# Antibody Fv designs against a DUF551 domain-containing protein

The target was a DUF551 domain-containing protein from a marine sediment metagenome.

Target sequence: MNECKWISADHLPPNVDYGWSDRVLICQFKPGDLHPMLLLASYNFPSGEWRSAMGIIENVTHWQPLPDYPREEGR

Starting Fv, with heavy and light chains each numbered sequentially: VH: EVQLVESGGGLVQPGRSLKLSCLASGSTLDIASEKWIRQAPGKGLEWVASIYKSGGSTYYADTVKGRFTISRDNARNTLYLQMTSLRSEDTALYYCAALEASPEGIPKQFWGPGTVVTVSS VL: EIVLTQSPTTMAASPGEKVTLNCLASSSIFDITWYQQKSGASPKLWIYGTSILVSGVPNRFSGSGSGTSYSLAISSMEAEDVATYYCLHFDISRRLTFGAGTKLELK

This is the structural model for those sequences.
């Protein structure tokens, strides 16, 4: 069952600190791609750019919130 | 408007534990992230730990990782910092800070006045 | 990890003087944040995104820079600007790094 809903990049994730959005899963479709690249990214409101650990990410079409990851209490 | 008040600081011996609290009060709060930031006497600011609403993720400075735990009790609207294995270099004024969520991307931060932790023999 | 080096450590300026505070990053970073802290008070967010003034910050303040070199400038020093200024780096890693601060005094 697909439980995740993609949100168009026309709608941005909310700011969480210093002008950076929440860290989200993004969908990148470059011109001509049959399948997207999926990666973690955050939107920087001052620059208007999506960024990953690797730098600027272009052609972001959609995003979705990250799921809760397994965590132990008090970790 | 949002107000933050830290508590739980004090004088403790090295190797002991202490739990700091930060109570948030005011109108409806939509807090995106919360942080502990400390300042040793006569020194600069040092980040200690962060907690984010989304996913409940936590992040720690290398100097405290494994010894300190940041957590939140949403029912009490309170942020915590559980500190263990305290060292003299943990002596500082501990601030809590919170950022209100903003779809416009404008950061809106609130800081408490801080609570003093002194680790000394 | 990113280390921020602020210079000078202390600076004094007369009223009306132009002030420039520097922040050097150990490797290229995307943007910088500045805090103002007055003696006895909690820090205040002052500039974010390198150059965007927080609401209520006087227009005599400006921020600039790119790569490894960033600065905060005051076009005309006023007594109320006496404070310690910290640069801060934050990005997608969600780690924060503060510089050691520059103490700005009135001459």
């Amino acid at each position: 069952m697909n439980e995740c809903k993609w949100i168009s990049a026309d709608h941005l994730p909310p700011n969480v600190d210093y002008g950076w959005s929440d860290r989200v899963l993004i969908c990148q479709f470059k011109p001509g791609d049959l399948h997207p690249m999926l990666l973690l990214a955050s939107y920087n409101f001052p620059s208007g750019e999506w960024r990953s650990a690797m730098g600027i990410i272009e052609n972001v079409t959609h995003w979705q919130p990250l799921p809760d990851y397994p965590r132990e209490e008090g970790r | 408007e949002v107000q933050l008040v830290e508590s739980g600081g004090g004088l403790v011996q090295p190797g002991r534990s202490l739990k700091l609290s930060c109570l948030a009060s005011g109108s409806t709060l939509d807090i995106a992230s919360e942080k502990w930031i400390r300042q040793a006497p006569g020194k600069g600011l040092e980040w200690v730990a962060s907690i984010y609403k989304s996913g409940g993720s936590t992040y720690y400075a290398d100097t405290v990782k494994g010894r300190f735990t940041i957590s939140r009790d949403n029912a009490r609207n309170t942020l915590y910092l559980q500190m263990t294995s305290l060292r003299s270099e943990d002596t500082a004024l501990y601030y809590c800070a919170a950022l209100e969520a903003s779809p416009e991307g404008i950061p809106k931060q609130f800081w408490g006045p801080g609570t003093v932790v002194t680790v000394s023999s | 990890e990113i280390v921020l080096t602020q210079s000078p450590t202390t600076m004094a300026a007369s009223p009306g003087e132009k002030v420039t505070l520097n922040c050097l990053a150990s490797s290229s970073i995307f943007d910088i944040t500045w805090y103002q802290q007055k003696s006895g008070a909690s820090p205040k967010l002052w500039i974010y995104g390198t150059s965007i003034l927080v609401s209520g910050v006087p227009n005599r303040f400006s921020g600039s820079g790119s790569g490894t070199s960033y600065s905060l400038a005051i076009s005309s020093m006023e007594a109320e600007d006496v404070a310690t200024y910290y640069c801060l780096h934050f990005d997608i890693s969600r780690r924060l790094t503060f510089g050691a601060g520059t103490k700005l005094e009135l001459k």

All structures and effects on binding here were computational predictions, not measurements.

Design 1. Light F90L+S93D changed CDR-L3. Phe90 had packed against target Asp17, Tyr18 and Trp20, with a backbone hydrogen bond to Trp20, while Ser93 had grazed target Arg23. The variant showed improved predicted binding and became the running best. Leu90 kept only the Asp17 and Tyr18 packing, Asp93 still only grazed Arg23, and two heavy-chain hydrogen bonds disappeared. An acid near Arg23 may have helped, but the contacts did not explain the gain.

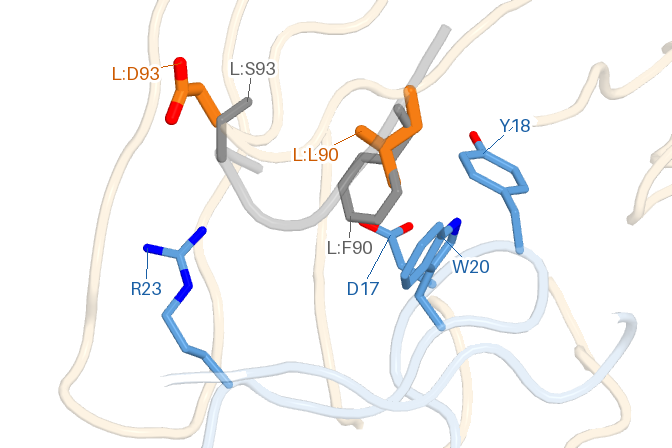
Light F90L+S93D near target Asp17, Tyr18, Trp20 and Arg23, with old side chains gray, new ones orange and target residues blue. In every panel, a dashed line is a polar contact in that particular model; only those that persist from model to model count as bonds in the text.

Design 2. Heavy E100L + light Y48K replaced a CDR-H3 glutamate that had brushed target Asn15 and a framework tyrosine that had packed against target Gly19 and Pro46. Following these changes, the target was predicted to be bound far worse than by the running best. No reliable binding arrangement emerged. Losing an aromatic ring against proline was a plausible cause, though either change could have been responsible.

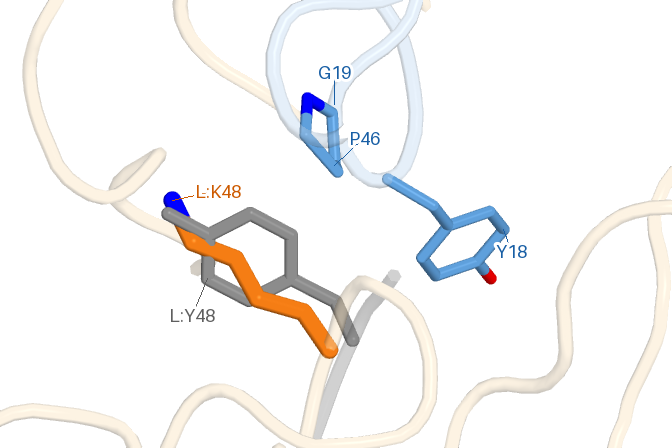
Light Y48K laid onto the earlier design's pose, near target Tyr18, Gly19 and Pro46.

Design 3. Light D31S altered a CDR-L1 aspartate that had made slight contact with target Trp20 and Asn44. The predicted call was reduced binding. Ser31 held no consistent contact, suggesting that the longer carboxylate was better placed to accept hydrogen bonds from these side chains.

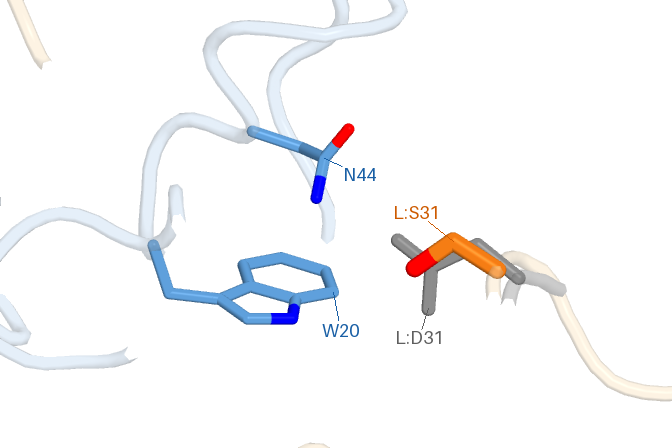
Light D31S beside target Trp20 and Asn44.

Design 4. Heavy G55R+E104D changed CDR-H2 Gly55, which had skimmed target Asp68 and Tyr69, and CDR-H3 Glu104, which had grazed target Phe45. The variant showed improved binding in the prediction and became the running best. Arg55 formed a salt bridge with target Asp22 and packed along Leu66, Pro67 and Asp68, while Asp104 remained peripheral. Heavy Ser102 also gained a hydrogen bond to target Asn15, and light Arg94 a salt bridge with target Asp17. A long, positive side chain reaching an acidic patch was the likeliest explanation, although neither change was tested alone.

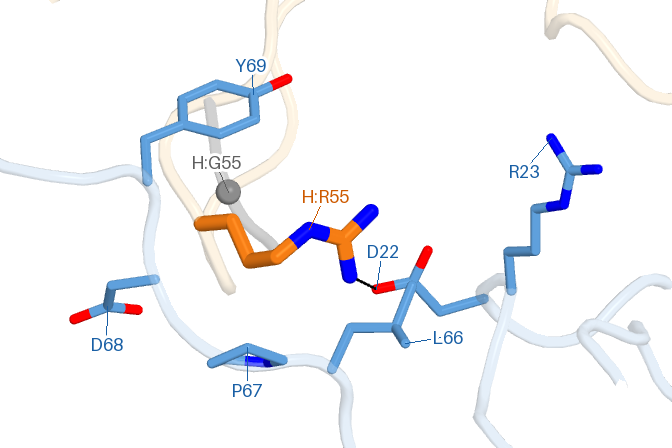
Heavy G55R near target Asp22, Leu66, Pro67, Asp68 and Tyr69.

Design 5. Light D31V+L90E replaced Asp31, then hydrogen-bonded to target Asn44, and Leu90, packed against target Asp17 and Tyr18. The target was expected to be bound far worse than by the running best. Val31 lost the hydrogen bond and only brushed Trp20. Glu90 lost the Tyr18 packing and put a negative charge beside Asp17. Charge repulsion and the missing polar contact could both have contributed.

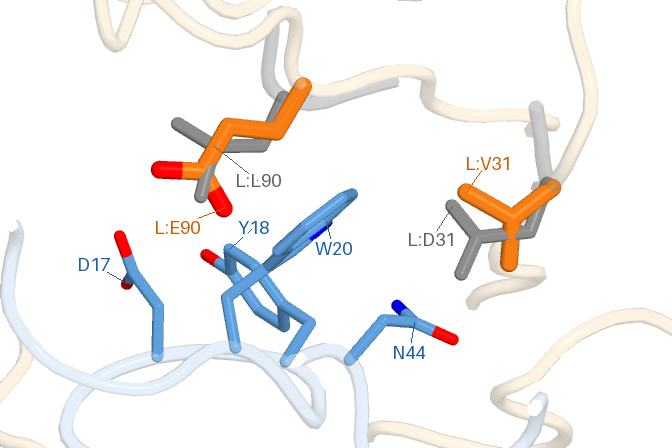
Light D31V+L90E near target Asp17, Tyr18, Trp20 and Asn44.

Design 6. Heavy T58S + light L96R changed a CDR-H2 threonine with no lasting target contact and a CDR-L3 leucine that had packed against target Tyr18. The computed call was greatly reduced binding. Ser58 stayed out of contact. Arg96 formed a salt bridge with target Asp17, but heavy Lys35 lost its own, and neither Arg96 nor heavy Pro107 packed against Tyr18. The arginine apparently displaced an existing charge partner while weakening the pocket around the target's ring.

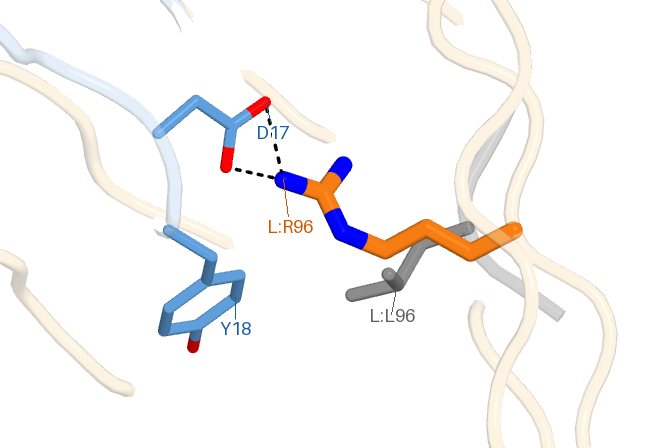
Light L96R beside target Asp17 and Tyr18.

Design 7. Heavy A101V+S102Q altered CDR-H3, where Ala101 had packed against target Pro14 and Ser102 had hydrogen-bonded to target Asn15, including backbone to backbone. The variant showed reduced predicted binding. Both new residues made only glancing contact, and the salt bridges from heavy Arg55 to target Asp22 and light Arg94 to target Asp17 were lost. The larger side chains may have kept this loop from lying close to the target.

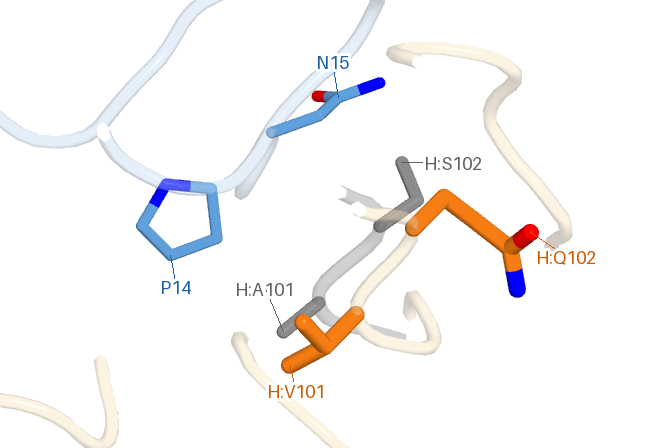
Heavy A101V+S102Q near target Pro14 and Asn15.

Design 8. Heavy A101S changed only the alanine resting against target Pro14. The target was predicted to be bound about as well as by the running best, which was retained. Ser101 merely brushed Pro14 and Asn15, suggesting that the alanine's packing contributed little and that a small polar residue also fitted.

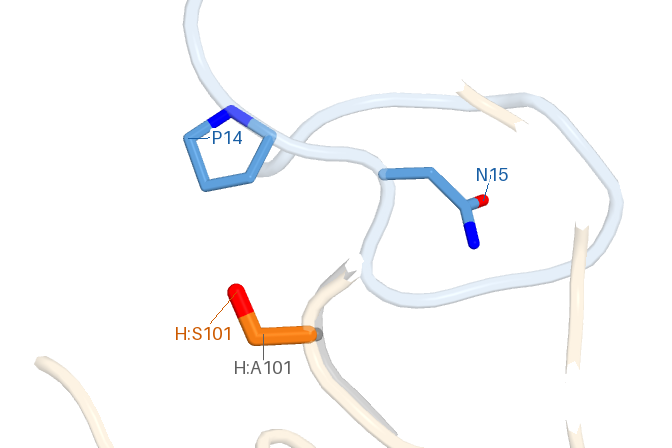
Heavy A101S near target Pro14 and Asn15.

Design 9. Heavy L99Y replaced a CDR-H3 leucine that had packed against target Asp17 and Tyr18. The predicted call was enhanced binding, and this design became the running best. Tyr99 kept both packing contacts and added a hydrogen bond to Tyr18. The gain belonged to this single change, probably because tyrosine supplied both a broad packing surface and a polar group.

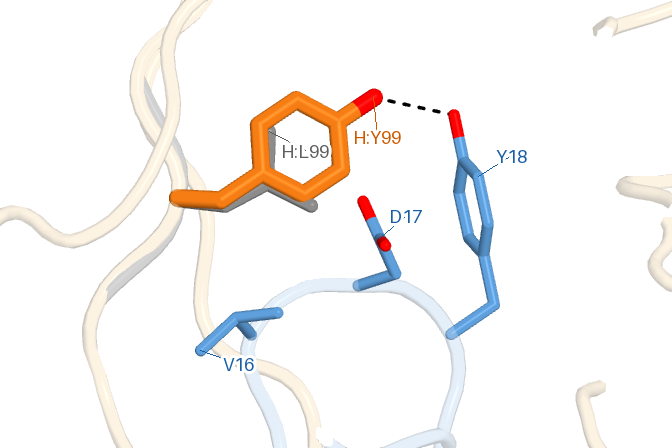
Heavy L99Y beside target Val16, Asp17 and Tyr18.

Design 10. Heavy A101N + light R94G changed the alanine against target Pro14 and a CDR-L3 arginine that had formed a salt bridge with target Asp17 and hydrogen bonds to Ser42 and the Ser21 backbone. The variant showed sharply reduced binding in the model. Asn101 still packed against Pro14, but Gly94 had no stable contact, and heavy Ser102 lost its hydrogen bonds to target Asn15. Removing the arginine's polar network probably mattered most, though Asn101 may have disturbed its own loop.

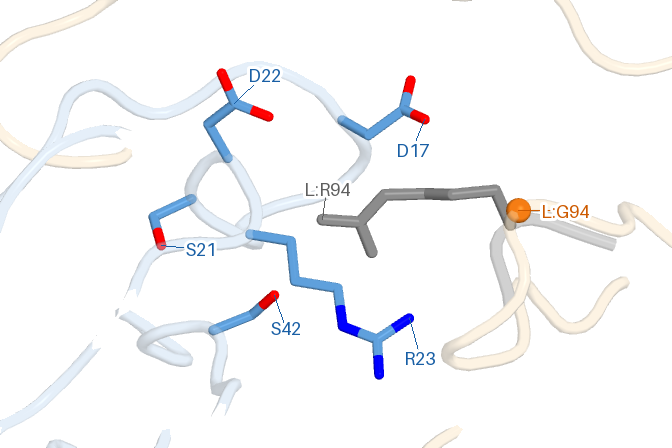
Light R94G near target Asp17, Ser21, Asp22, Arg23 and Ser42.

Design 11. Heavy S33E + light G49P replaced a CDR-H1 serine hydrogen-bonded to the backbone of target Val16 and a CDR-L2 glycine that had skimmed target Pro46. Afterward, the target was expected to be bound far worse than by the running best. The complex could not be modelled with confidence. Glutamate might have crowded Val16 or repelled neighboring Asp17, and proline might have distorted CDR-L2.

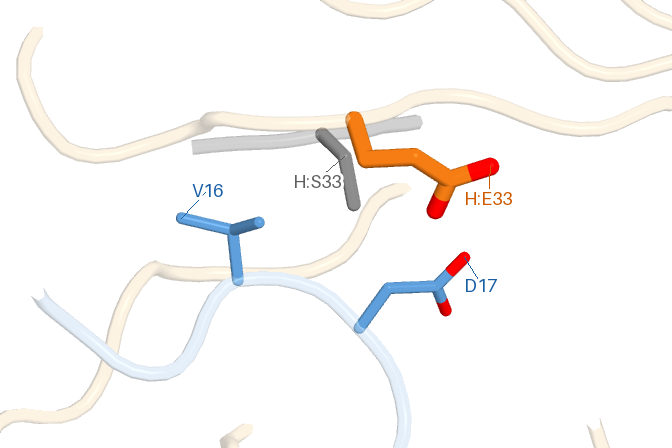
Heavy S33E near target Val16 and Asp17.

Design 12. Heavy I106R + light F30Y changed a CDR-H3 isoleucine that had grazed target Asn15 and a CDR-L1 phenylalanine packed against target Arg51. The predicted call was little effect on binding, and the running best stood. Arg106 remained peripheral, while Tyr30 kept Arg51 and added packing against target Trp20. Light Arg94 came close to the like-charged target Arg23, which may have offset any benefit.

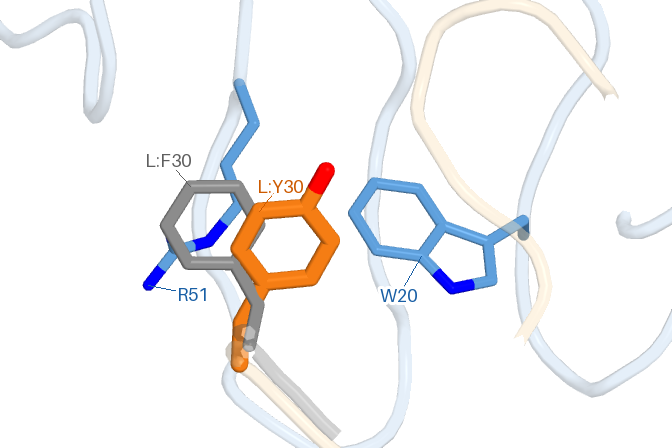
Light F30Y beside target Trp20 and Arg51.

Design 13. Heavy D104Y replaced the CDR-H3 aspartate that had just brushed target Phe45. The variant showed greatly reduced predicted binding. Tyr104 made no closer contact, and heavy Ser102 lost one hydrogen bond to target Asn15. These differences hardly explained so large a drop; an acidic residue may have helped hold the loop's shape.

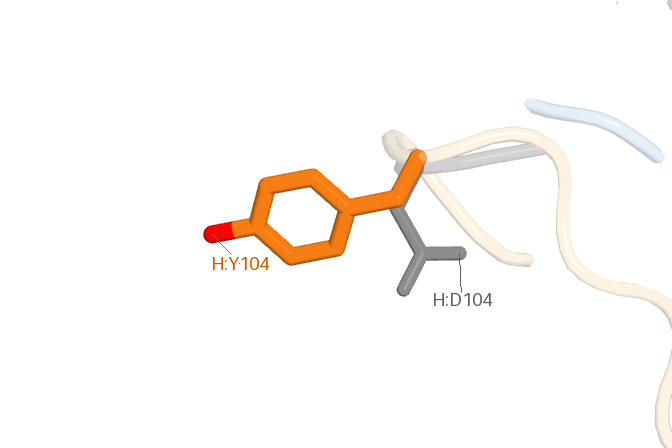
Heavy D104Y, with no target residue close enough to be drawn.

Design 14. Heavy S102T + light G49A changed the serine hydrogen-bonded to target Asn15 and the glycine bordering target Pro46. The target was predicted to be bound about as well as by the running best, so neither change was kept. Thr102 preserved the Asn15 hydrogen bonds, consistent with a small hydroxyl side chain suiting this position, and Ala49 packed against Pro46. Gains and losses elsewhere appeared to balance.

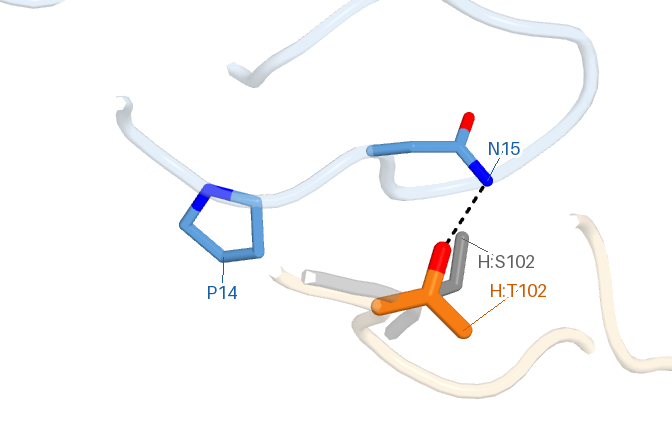
Heavy S102T near target Pro14 and Asn15.

Design 15. Heavy S33T + light I92T replaced the serine bonded to the target Val16 backbone and a CDR-L3 isoleucine packed against target Ser52 and Ala53. The computed call was essentially unchanged binding, and the running best stood. Thr33 kept the hydrogen bond, while Thr92 exchanged its packing for a backbone hydrogen bond to target Arg23, apparently an even trade.

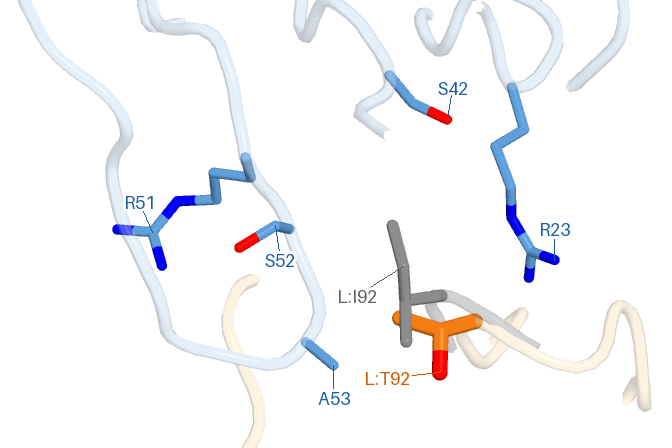
Light I92T near target Arg23, Ser52 and Ala53.

The best overall was design 9, carrying heavy G55R+L99Y+E104D and light F90L+S93D. It was predicted to bind far better than the starting Fv, with moderate confidence in the modelled interface.

Final sequence: VH: EVQLVESGGGLVQPGRSLKLSCLASGSTLDIASEKWIRQAPGKGLEWVASIYKSRGSTYYADTVKGRFTISRDNARNTLYLQMTSLRSEDTALYYCAAYEASPDGIPKQFWGPGTVVTVSS VL: EIVLTQSPTTMAASPGEKVTLNCLASSSIFDITWYQQKSGASPKLWIYGTSILVSGVPNRFSGSGSGTSYSLAISSMEAEDVATYYCLHLDIDRRLTFGAGTKLELK

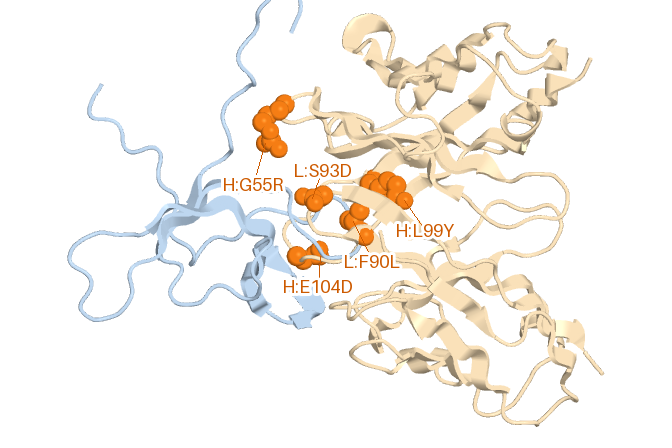
The final complex, with the target pale blue, the binder pale orange and side chains that differ from the start as orange spheres.

The predictions favored a binder built around target Asp17 and Tyr18. Tyr18 sat among uncharged side chains: heavy Tyr99 and Pro107, and light Thr33, Tyr35, Leu45, Leu88, Leu90 and Leu96, with both tyrosines adding hydrogen bonds. Opposite charges met the target's charged residues: heavy Lys35 and light Arg94 at Asp17, heavy Arg55 at Asp22 and, in the final model, light Asp93 at Arg23.

Around this core, the predictions favored serine or threonine at heavy 33 and 102 for target Val16 and Asn15, and aspartate at light 31 for target Trp20 and Asn44. Aromatic rings at light 30 and 48 met target Arg51 and Pro46. Alanine or serine suited heavy 101.

The clearest things to avoid were serine at light 31 and tyrosine at heavy 104, each unfavorable alone. Paired changes also argued, less directly, against charges at light 48, 90 or 96, removal of light Arg94, longer side chains at heavy 33 or 102, and proline at light 49.